Designing a minibinder against a bacterial nicotinamidase-related amidase

The surface this binder covers centres on the C-terminal helix of a bacterial nicotinamidase-related amidase. It also takes in the loop leading into that helix, part of a nearby strand and the first few residues of the chain. Every structure and outcome here is computed, not measured in an assay.

The target sequence, which may be one domain of the protein: MSDWIHCNAALLIIDAQKGFVDAVFDASAAIDNIRRLLEAARDANLPVIQTQEMHRRSQVDFGRELDGSEGIHCLEGSDEVDIIDDLRPLDGEYVIVKRRYSAFFATDLELLLKGLNVQTLIVCGFLTDVCVHYTCADAHQHNYFVKVVADAVSGSTREAHEASLRAIRYLQREAVTDTVQTIGQLAAISKLNP

The starting binder, 91 residues long: SPAEWEEFFRYIVKHYRETGDVEIFLEVLEILIEIIDKSSFNGLDEESKEELIEILEEYAERIKNAETQEEADELVDELEEEIEEFIERLQ

The predicted pose of the binder on its target:
């Protein structure tokens, strides 16, 4: 727990894209909290990494996803792939394009995190019960500390969201927090270690 | 296992003991009070939250009004003892 106060942290925003706004409950509240986290991370000079789910126009990337609940979505060139306007990355911030659920799957995220010497991932974004959940499980298996911001993630249903947060807490007992605690700790660390 | 606010409080006190910086201590204590008041992940029921905030606010005011470094140091020591006793009562 106290280790993350001293650890190199990064803000990881999962798929905060226009295509997912209607797929989650209470999207506006989560987006507002992501915006607050983003501002705090920038003020604290934390690395900011966003993932962007994007499929090739040929639709070659979907594979088994077409057997599930999701249809064709987030095609390259569509408005669905666009990062939500209030959350647009700045120059010097990172964007990882992904084709599946976990941000680690078939991407260079782990190479980036090693290059940044990151030990802790502060996680927010969409969907709690899909991309967020699977990304947190992979992060745990790669020995990252995980801090999921419960009021800055949202999922397909409130029940599925809460079940996923419980599963993440099973992996790391202290892995779930909220926006006010995260922002407060970032602000305090900046004051204590100028 | 200690809650995040407990570890944070101990970190703030440790920093104060290394620096003697009253102004920074009070600024960060205000942040801690906001975390305790508004976070859903502090492990406190509403009555305990109110009690803890009252303790922190009382000592923040007394420390702000301290006339010497020695007086401020003594008040921070008293606050730490009060908080440790509060934590024991939660268990």
């Amino acid at each position: 727990m106290s280790d993350w106060i001293h650890c190199n942290a990064a803000l990881l925003i999962i798929d905060a894209q226009k295509g997912f706004v209607d797929a989650v409950f209470d999207a506006s509240a989560a987006i507002d909290n992501i915006r607050r986290l983003l501002e705090a991370a920038r003020d604290a000079n934390l690395p900011v990494i966003q993932t962007q789910e994007m499929h090739r126009r040929s639709q070659v990337d979907f594979g088994r996803e077409l057997d599930g609940s999701e249809g064709i979505h987030c095609l390259e060139g569509s408005d669905e792939v666009d990062i939500i306007d209030d959350l647009r990355p700045l120059d010097g911030e990172y964007v990882i394009v992904k084709r599946r659920y976990s941000a680690f799957f078939a991407t260079d995220l782990e190479l980036l995190l090693k290059g940044l010497n990151v030990q802790t991932l502060i996680v927010c974004g969409f969907l709690t019960d899909v991309c967020v959940h699977y990304t947190c499980a992979d992060a745990h298996q790669h020995n990252y500390f995980v801090k999921v911001v419960a009021d800055a993630v949202s999922g397909s249903t409130r029940e599925a969201h809460e079940a996923s947060l419980r599963a993440i807490r099973y992996l790391q007992r202290e892995a779930v927090t909220d926006t006010v605690q995260t922002i407060g700790q970032l602000a305090a660390i900046s004051k204590l270690n100028p | 296992s200690p809650a995040e606010w407990e570890e944070f409080f101990r970190y703030i006190v440790k920093h104060y003991r290394e620096t003697g910086d009253v102004e920074i201590f009070l600024e960060v204590l205000e942040i801690l009070i906001e975390i305790i008041d508004k976070s859903s992940f502090n492990g406190l029921d509403e009555e305990s939250k109110e009690e803890l905030i009252e303790i922190l606010e009382e000592y923040a005011e007394r420390i702000k009004n301290a006339e010497t470094q020695e007086e401020a140091d003594e008040l921070v020591d008293e606050l730490e003892e009060e908080i440790e006793e509060f934590i024991e009562r939660l268990q």

From the binder's first helix, E4 pairs with target K147, F8 rests on target A188, and Y11 and H15 meet target L192. Its second helix lays E27, V28, I31, I35 and K38 along the target's C-terminal helix. In the loop that follows, binder S39, S40 and F41 gather around target D178. Each step makes replacements in the best binder so far, which I call the baseline.

Step 1 combines Y11K and F41Q, and the modelled complex seems more loosely bound. Binder Y11 lies against target I5 and L192 and hydrogen bonds to N193, whereas lysine only grazes target W4. Glutamine at 41 keeps target T177 and D178 but gives up A150 and V176. Both replacements trade an aromatic ring for a polar chain, so lost nonpolar packing at either site could be responsible.

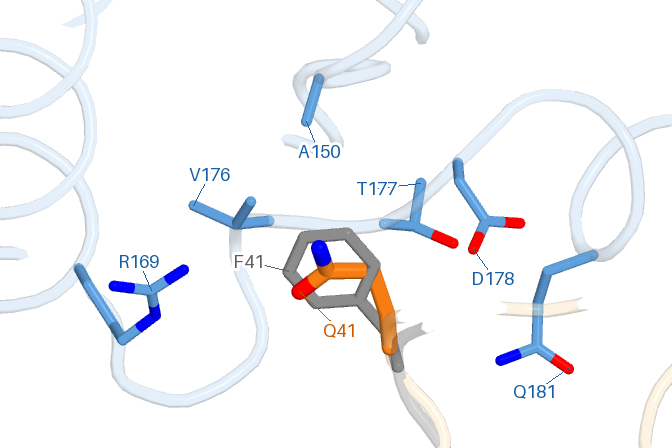
F41Q beside target A150, V176, T177 and D178, with the old side chain gray, the new one orange and target residues blue. Throughout, dashed lines are the polar contacts of just the one model drawn; the text follows the consensus of the predictions, so the two can differ.

Step 2 makes E7R and I24Q, and the prediction is essentially unaltered binding. Position 7, on the first helix, moves from target S2 to W4 and gains a salt bridge with target E174. On the second helix, Q24 hydrogen bonds to the backbone of target K191, which isoleucine hardly reaches. Binder E4 loses its bond to target Q181, so gains and losses may cancel. The baseline stays.

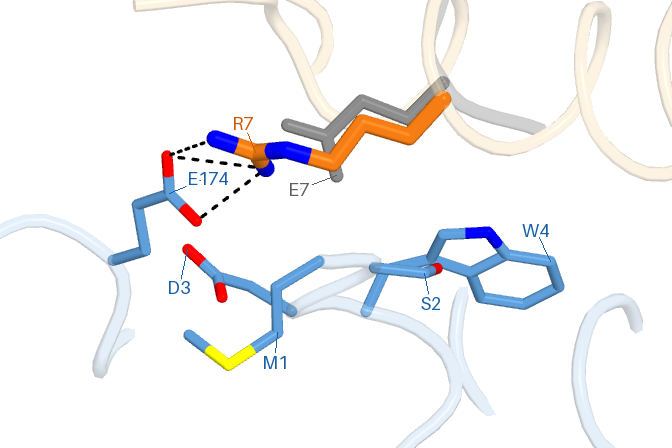
E7R with target S2, W4 and E174.

In step 3, K38R and F41L are predicted to make the binder hold the target less well. Arginine keeps the lysine's contact with target V180 but brings its positive charge near target R36. Leucine at 41, like glutamine before it, misses target A150 and V176. Being hydrophobic may not be enough there without the ring's reach, though the repulsion could also contribute.

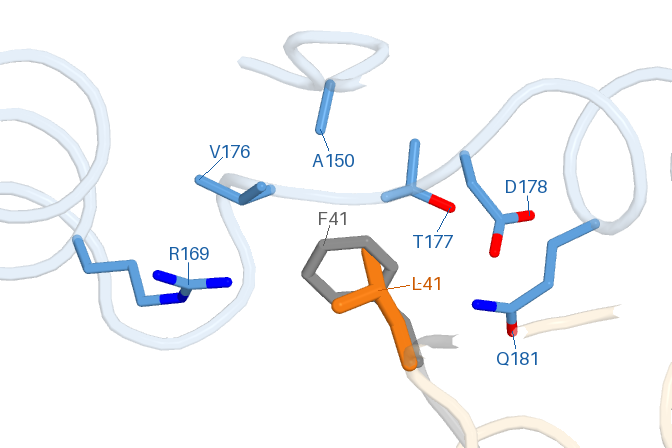
F41L with target A150, V176, T177 and D178.

Step 4 brings E7K and Y11W, and the variant's computed affinity is about the same as the baseline's. Lysine touches target D3 instead of S2. Tryptophan gives up the hydrogen bond to target N193 but keeps I5 and L192 and spreads onto H6, A188 and I189. This largely nonpolar patch seems to accept a bigger ring, but neither replacement is kept.

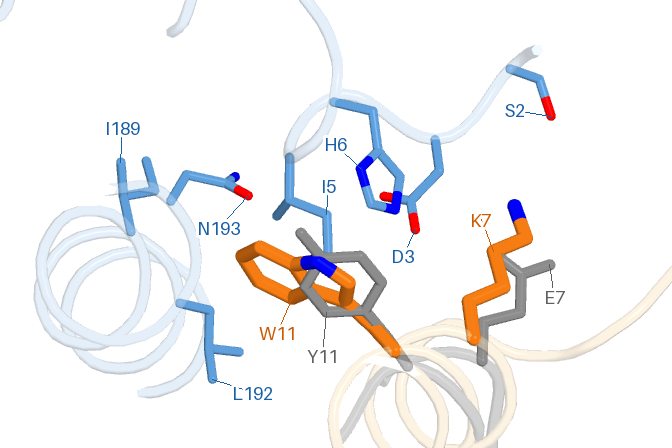
Y11W and E7K with target D3, I5, H6, I189 and L192.

Step 5 sets S1R with I35A against the baseline, and the baseline is the better predicted binder. Arginine at the binder's N-terminus settles against target F145 and E174, where serine makes little contact. Alanine, however, is too short to reproduce the fit of I35 against target Q181 and G184. Glycine leaves a hollow on a helix surface, and leaving that unfilled is the likelier cost.

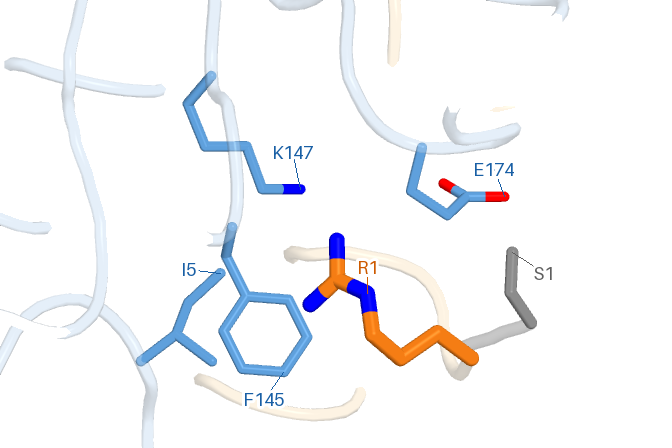
S1R near target F145 and E174, with the old binder laid onto the new pose.

With K38Y and S39T in step 6, the modelled complex seems far more loosely bound. Tyrosine covers target D178 and V180, but threonine fails to make the serine's hydrogen bond to D178, despite having a hydroxyl. Further off, binder E4 loses hold of target Q181 and Q185. Extra bulk at either position may disturb how the binder sits at the start of the target helix.

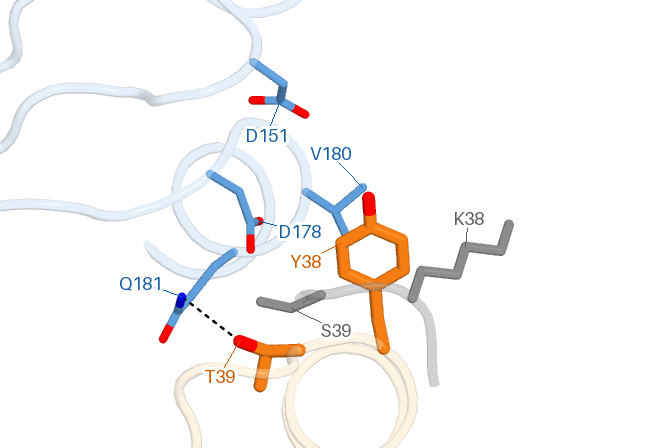
K38Y and S39T with target D178, V180 and Q181.

For step 7, Y11F with E27R, the prediction is severely impaired binding. Phenylalanine still lies on target I5 and L192 but cannot hydrogen bond to N193. Arginine at 27 turns a salt bridge with target K191 into a meeting of positive charges. I suspect the charge reversal, since the tryptophan variant also loses the N193 bond and holds its ground, but the two effects are not separated.

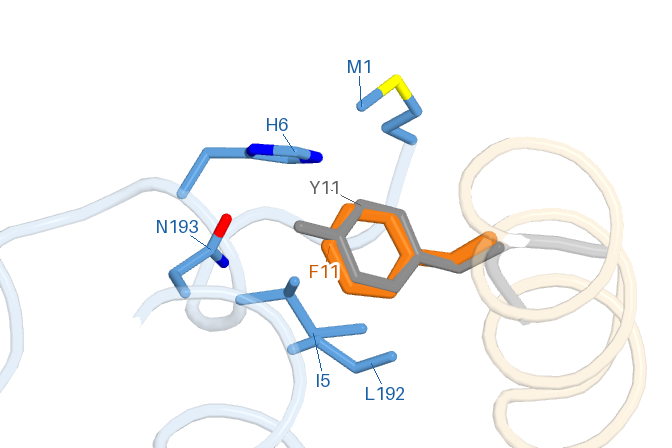
Y11F with target I5, H6, L192 and N193.

In step 8, E27V and I31H are expected to make the design bind far worse. The variant has no reliable placement on the target, so only the old contacts can guide us. Valine cannot pair with target K191 as E27 does. Histidine puts a polar ring where I31 fits against target G184, A187 and A188, small residues that probably suit an aliphatic partner.

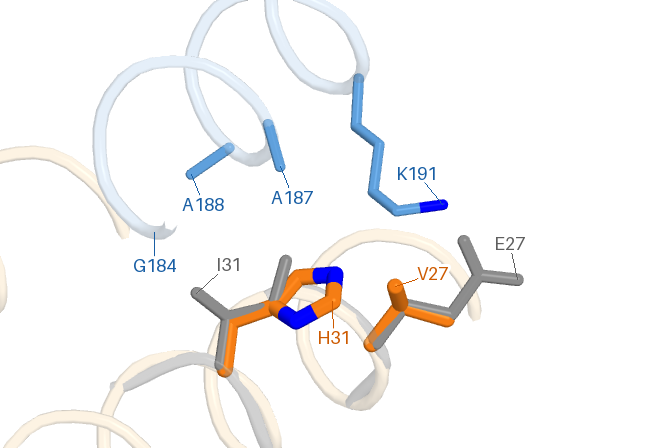
I31H and E27V near target G184, A187, A188 and K191, with the variant laid onto the earlier design's pose.

Step 9 pairs E27R with S39Q, and predicted affinity is far below the baseline's. Again the binder's position is too uncertain to read new contacts. The replacements remove the acid facing target K191 and lengthen the side chain that bonds to target D178, plausibly loosening polar anchors at both ends of the target helix.

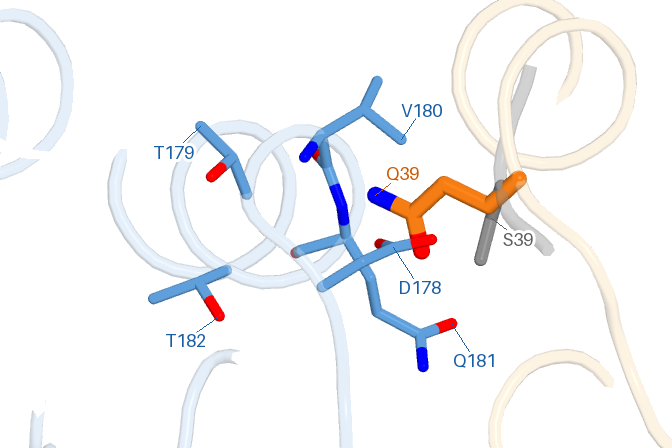
S39Q near target D178 and Q181, with the variant laid onto the earlier design's pose.

Step 10 makes F8L and S40E, and of the two designs the variant is the better predicted binder. Leucine rests on target A188 just as phenylalanine does, and position 40 still bonds to target D178 through its backbone. These contacts do not explain the gain or say which replacement supplies it. Both enter the baseline.

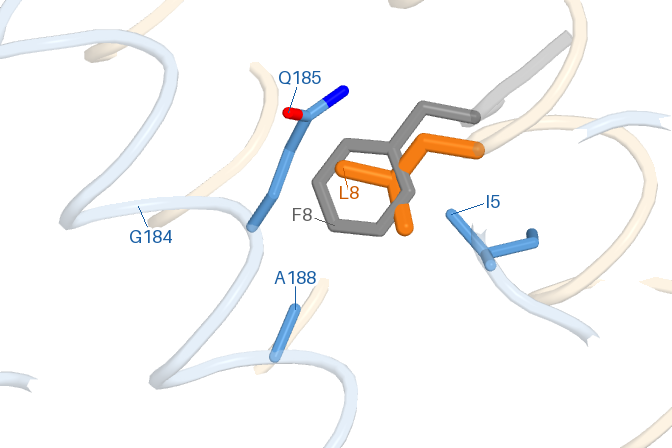
F8L with target I5, Q185 and A188.

With E7K and N42L in step 11, the modelled complex seems about as tightly bound as before. Lysine finds the backbone of target S2, while loop position 42 only brushes target Q181 with either side chain. Binder S39 gains a hydrogen bond to target Q181, but binder E4 loses its bonds to Q181 and Q185. It looks like an even exchange, and the baseline is unchanged.

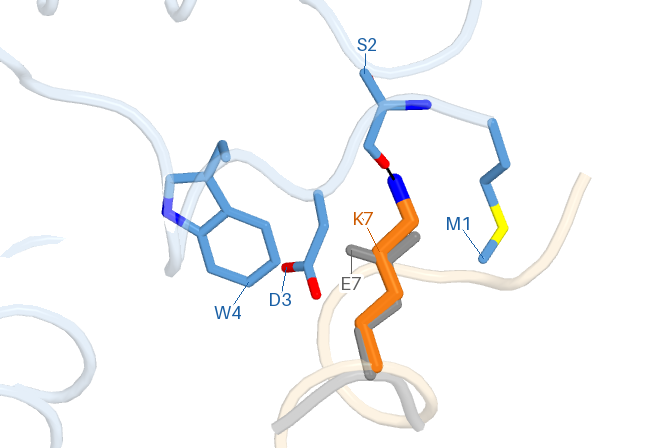
E7K with target S2, D3 and W4.

Step 12 introduces E4D and E7N, and the prediction is improved binding. The shorter acid keeps the salt bridge with target K147. It trades side-chain bonds to target Q181 and Q185 for packing and a hydrogen bond with target W4, plus a backbone bond to Q185. Asparagine lies against target D3, where the baseline's E7 only skims W4 and I5. Binder L8 also reaches target I5, and the backbone of binder F41 bonds to target Q181. The shorter pair may let the first helix seat more snugly, and both are carried forward.

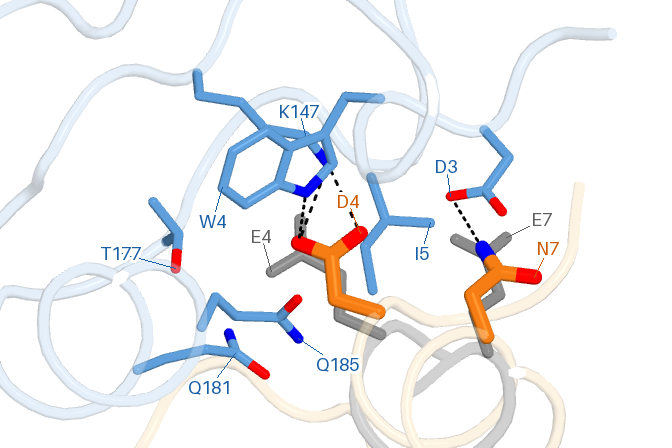
E4D and E7N with target D3, W4, K147 and Q185.

In step 13, I12M and H15R, both on the first helix, are predicted to make the design bind better. Methionine reaches target L192, which isoleucine scarcely touches. Arginine preserves the histidine's packing on that leucine and the hydrogen bond to its backbone. Binder Y11 and E27 also gain packing on target N193 and K191, respectively. Fuller enclosure of the end of the target helix is a reasonable explanation, and the pair joins the baseline.

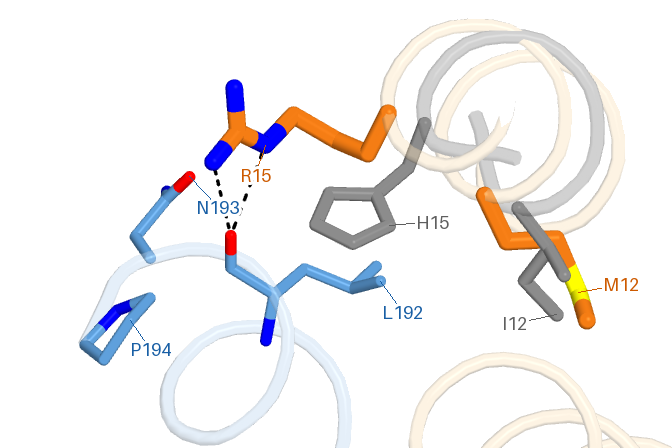
H15R and I12M with target L192, N193 and P194.

Step 14 makes S39N and F41S, and computed affinity is much lower than the baseline's. Asparagine lies against target Q181 instead of bonding to D178. Serine at 41 has no lasting contact, abandoning the whole patch the ring covers. Binder E40 loses its backbone bond to target D178 too, and binder K38 leaves target V180, suggesting that the loop lets go as a unit.

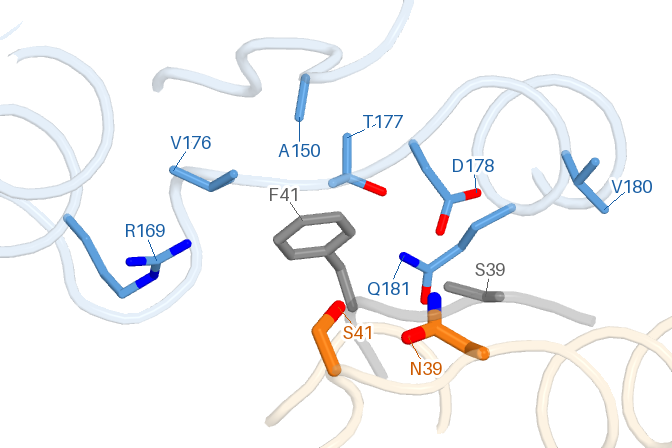
F41S and S39N with target A150, V176, D178 and Q181.

Step 15 compares I31M plus S39E with the baseline, which is by far the better predicted binder. Methionine keeps target A187, A188 and K191 but misses G184. Glutamate at 39 rests on target Q181 and, being an acid, cannot replace serine as a donor to target D178. Every variant that changes S39 so far fares much worse, which points to the serine, although each carries a second replacement.

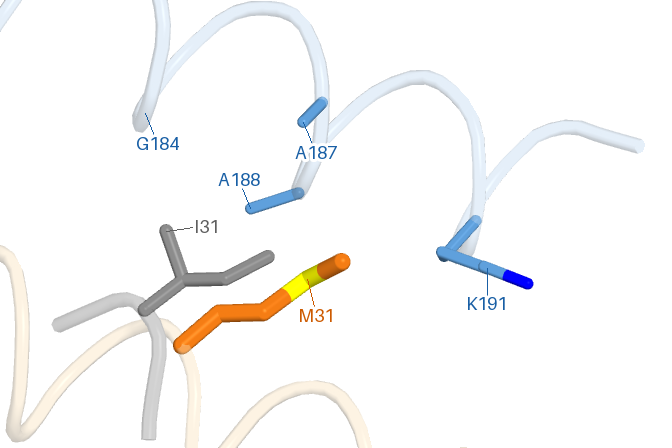
I31M with target G184, A187, A188 and K191.

With P2K and E40K in step 16, the modelled complex seems about as tightly bound, and the baseline stays. Binder position 2 hardly reaches target E174 either way. Position 40 holds target D178 through its backbone, which probably explains why even a charge reversal is tolerated.

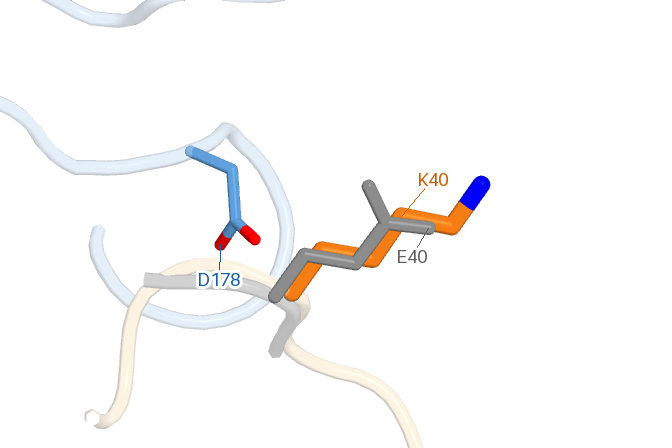
E40K with target D178.

For step 17, L8Y with I24M, the prediction is greatly impaired binding. Tyrosine keeps target I5 and A188 and adds Q185, but binder D4 loses its backbone bond to Q185 and binder M12 comes off target L192. Methionine at 24 gives up the isoleucine's packing on target K191. The larger polar ring may prop the first helix away from the target, though position 24 could share the cost.

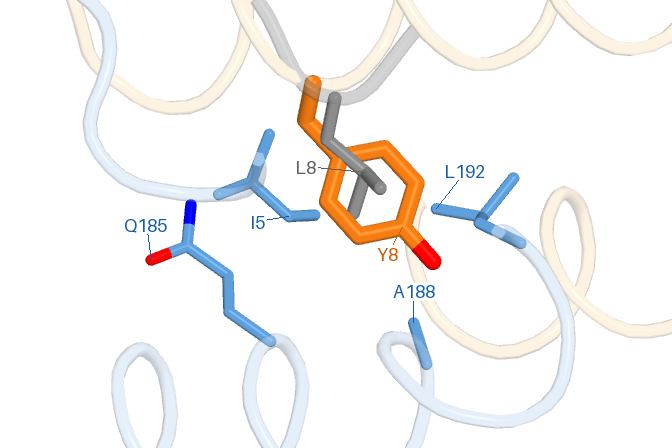
L8Y with target I5, Q185, A188 and L192.

The best design overall is the one from step 13, carrying E4D, E7N, F8L, I12M, H15R and S40E. It is predicted to bind far better than the starting binder, and its interface is modelled with confidence.

Its sequence: SPADWENLFRYMVKRYRETGDVEIFLEVLEILIEIIDKSEFNGLDEESKEELIEILEEYAERIKNAETQEEADELVDELEEEIEEFIERLQ

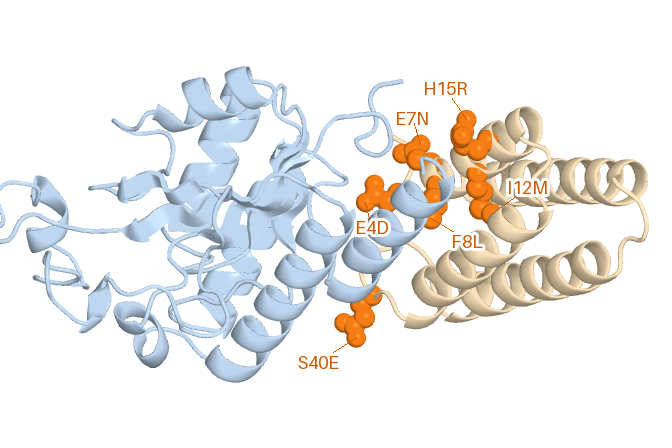
The final complex, with the target pale blue, the binder pale orange and side chains that differ from the start as orange spheres.

Because the replacements come in pairs, preferences at single positions remain inferences. The predictions favor an aliphatic face against the target's C-terminal helix, with binder L8, V28, I31 and I35 covering target G184, A187 and A188. Around target L192 they favor an aromatic residue at binder position 11, together with M12 and R15. They favor acids opposite the target's lysines: binder E27 for K191, and binder D4, accompanied by N7, for K147. In the binder's loop they favor a small donor, S39, for target D178 and a ring, F41, that reaches target A150 and V176.

Binder positions 2, 7, 40 and 42 appear tolerant of change. The things to avoid, by these predictions, are a positive charge at 27, anything bulkier than serine at 39, loss of the ring at 11 or 41, and tyrosine at 8. Variants that give up isoleucine at 31 or 35, or lysine at 38, are also predicted to bind more weakly.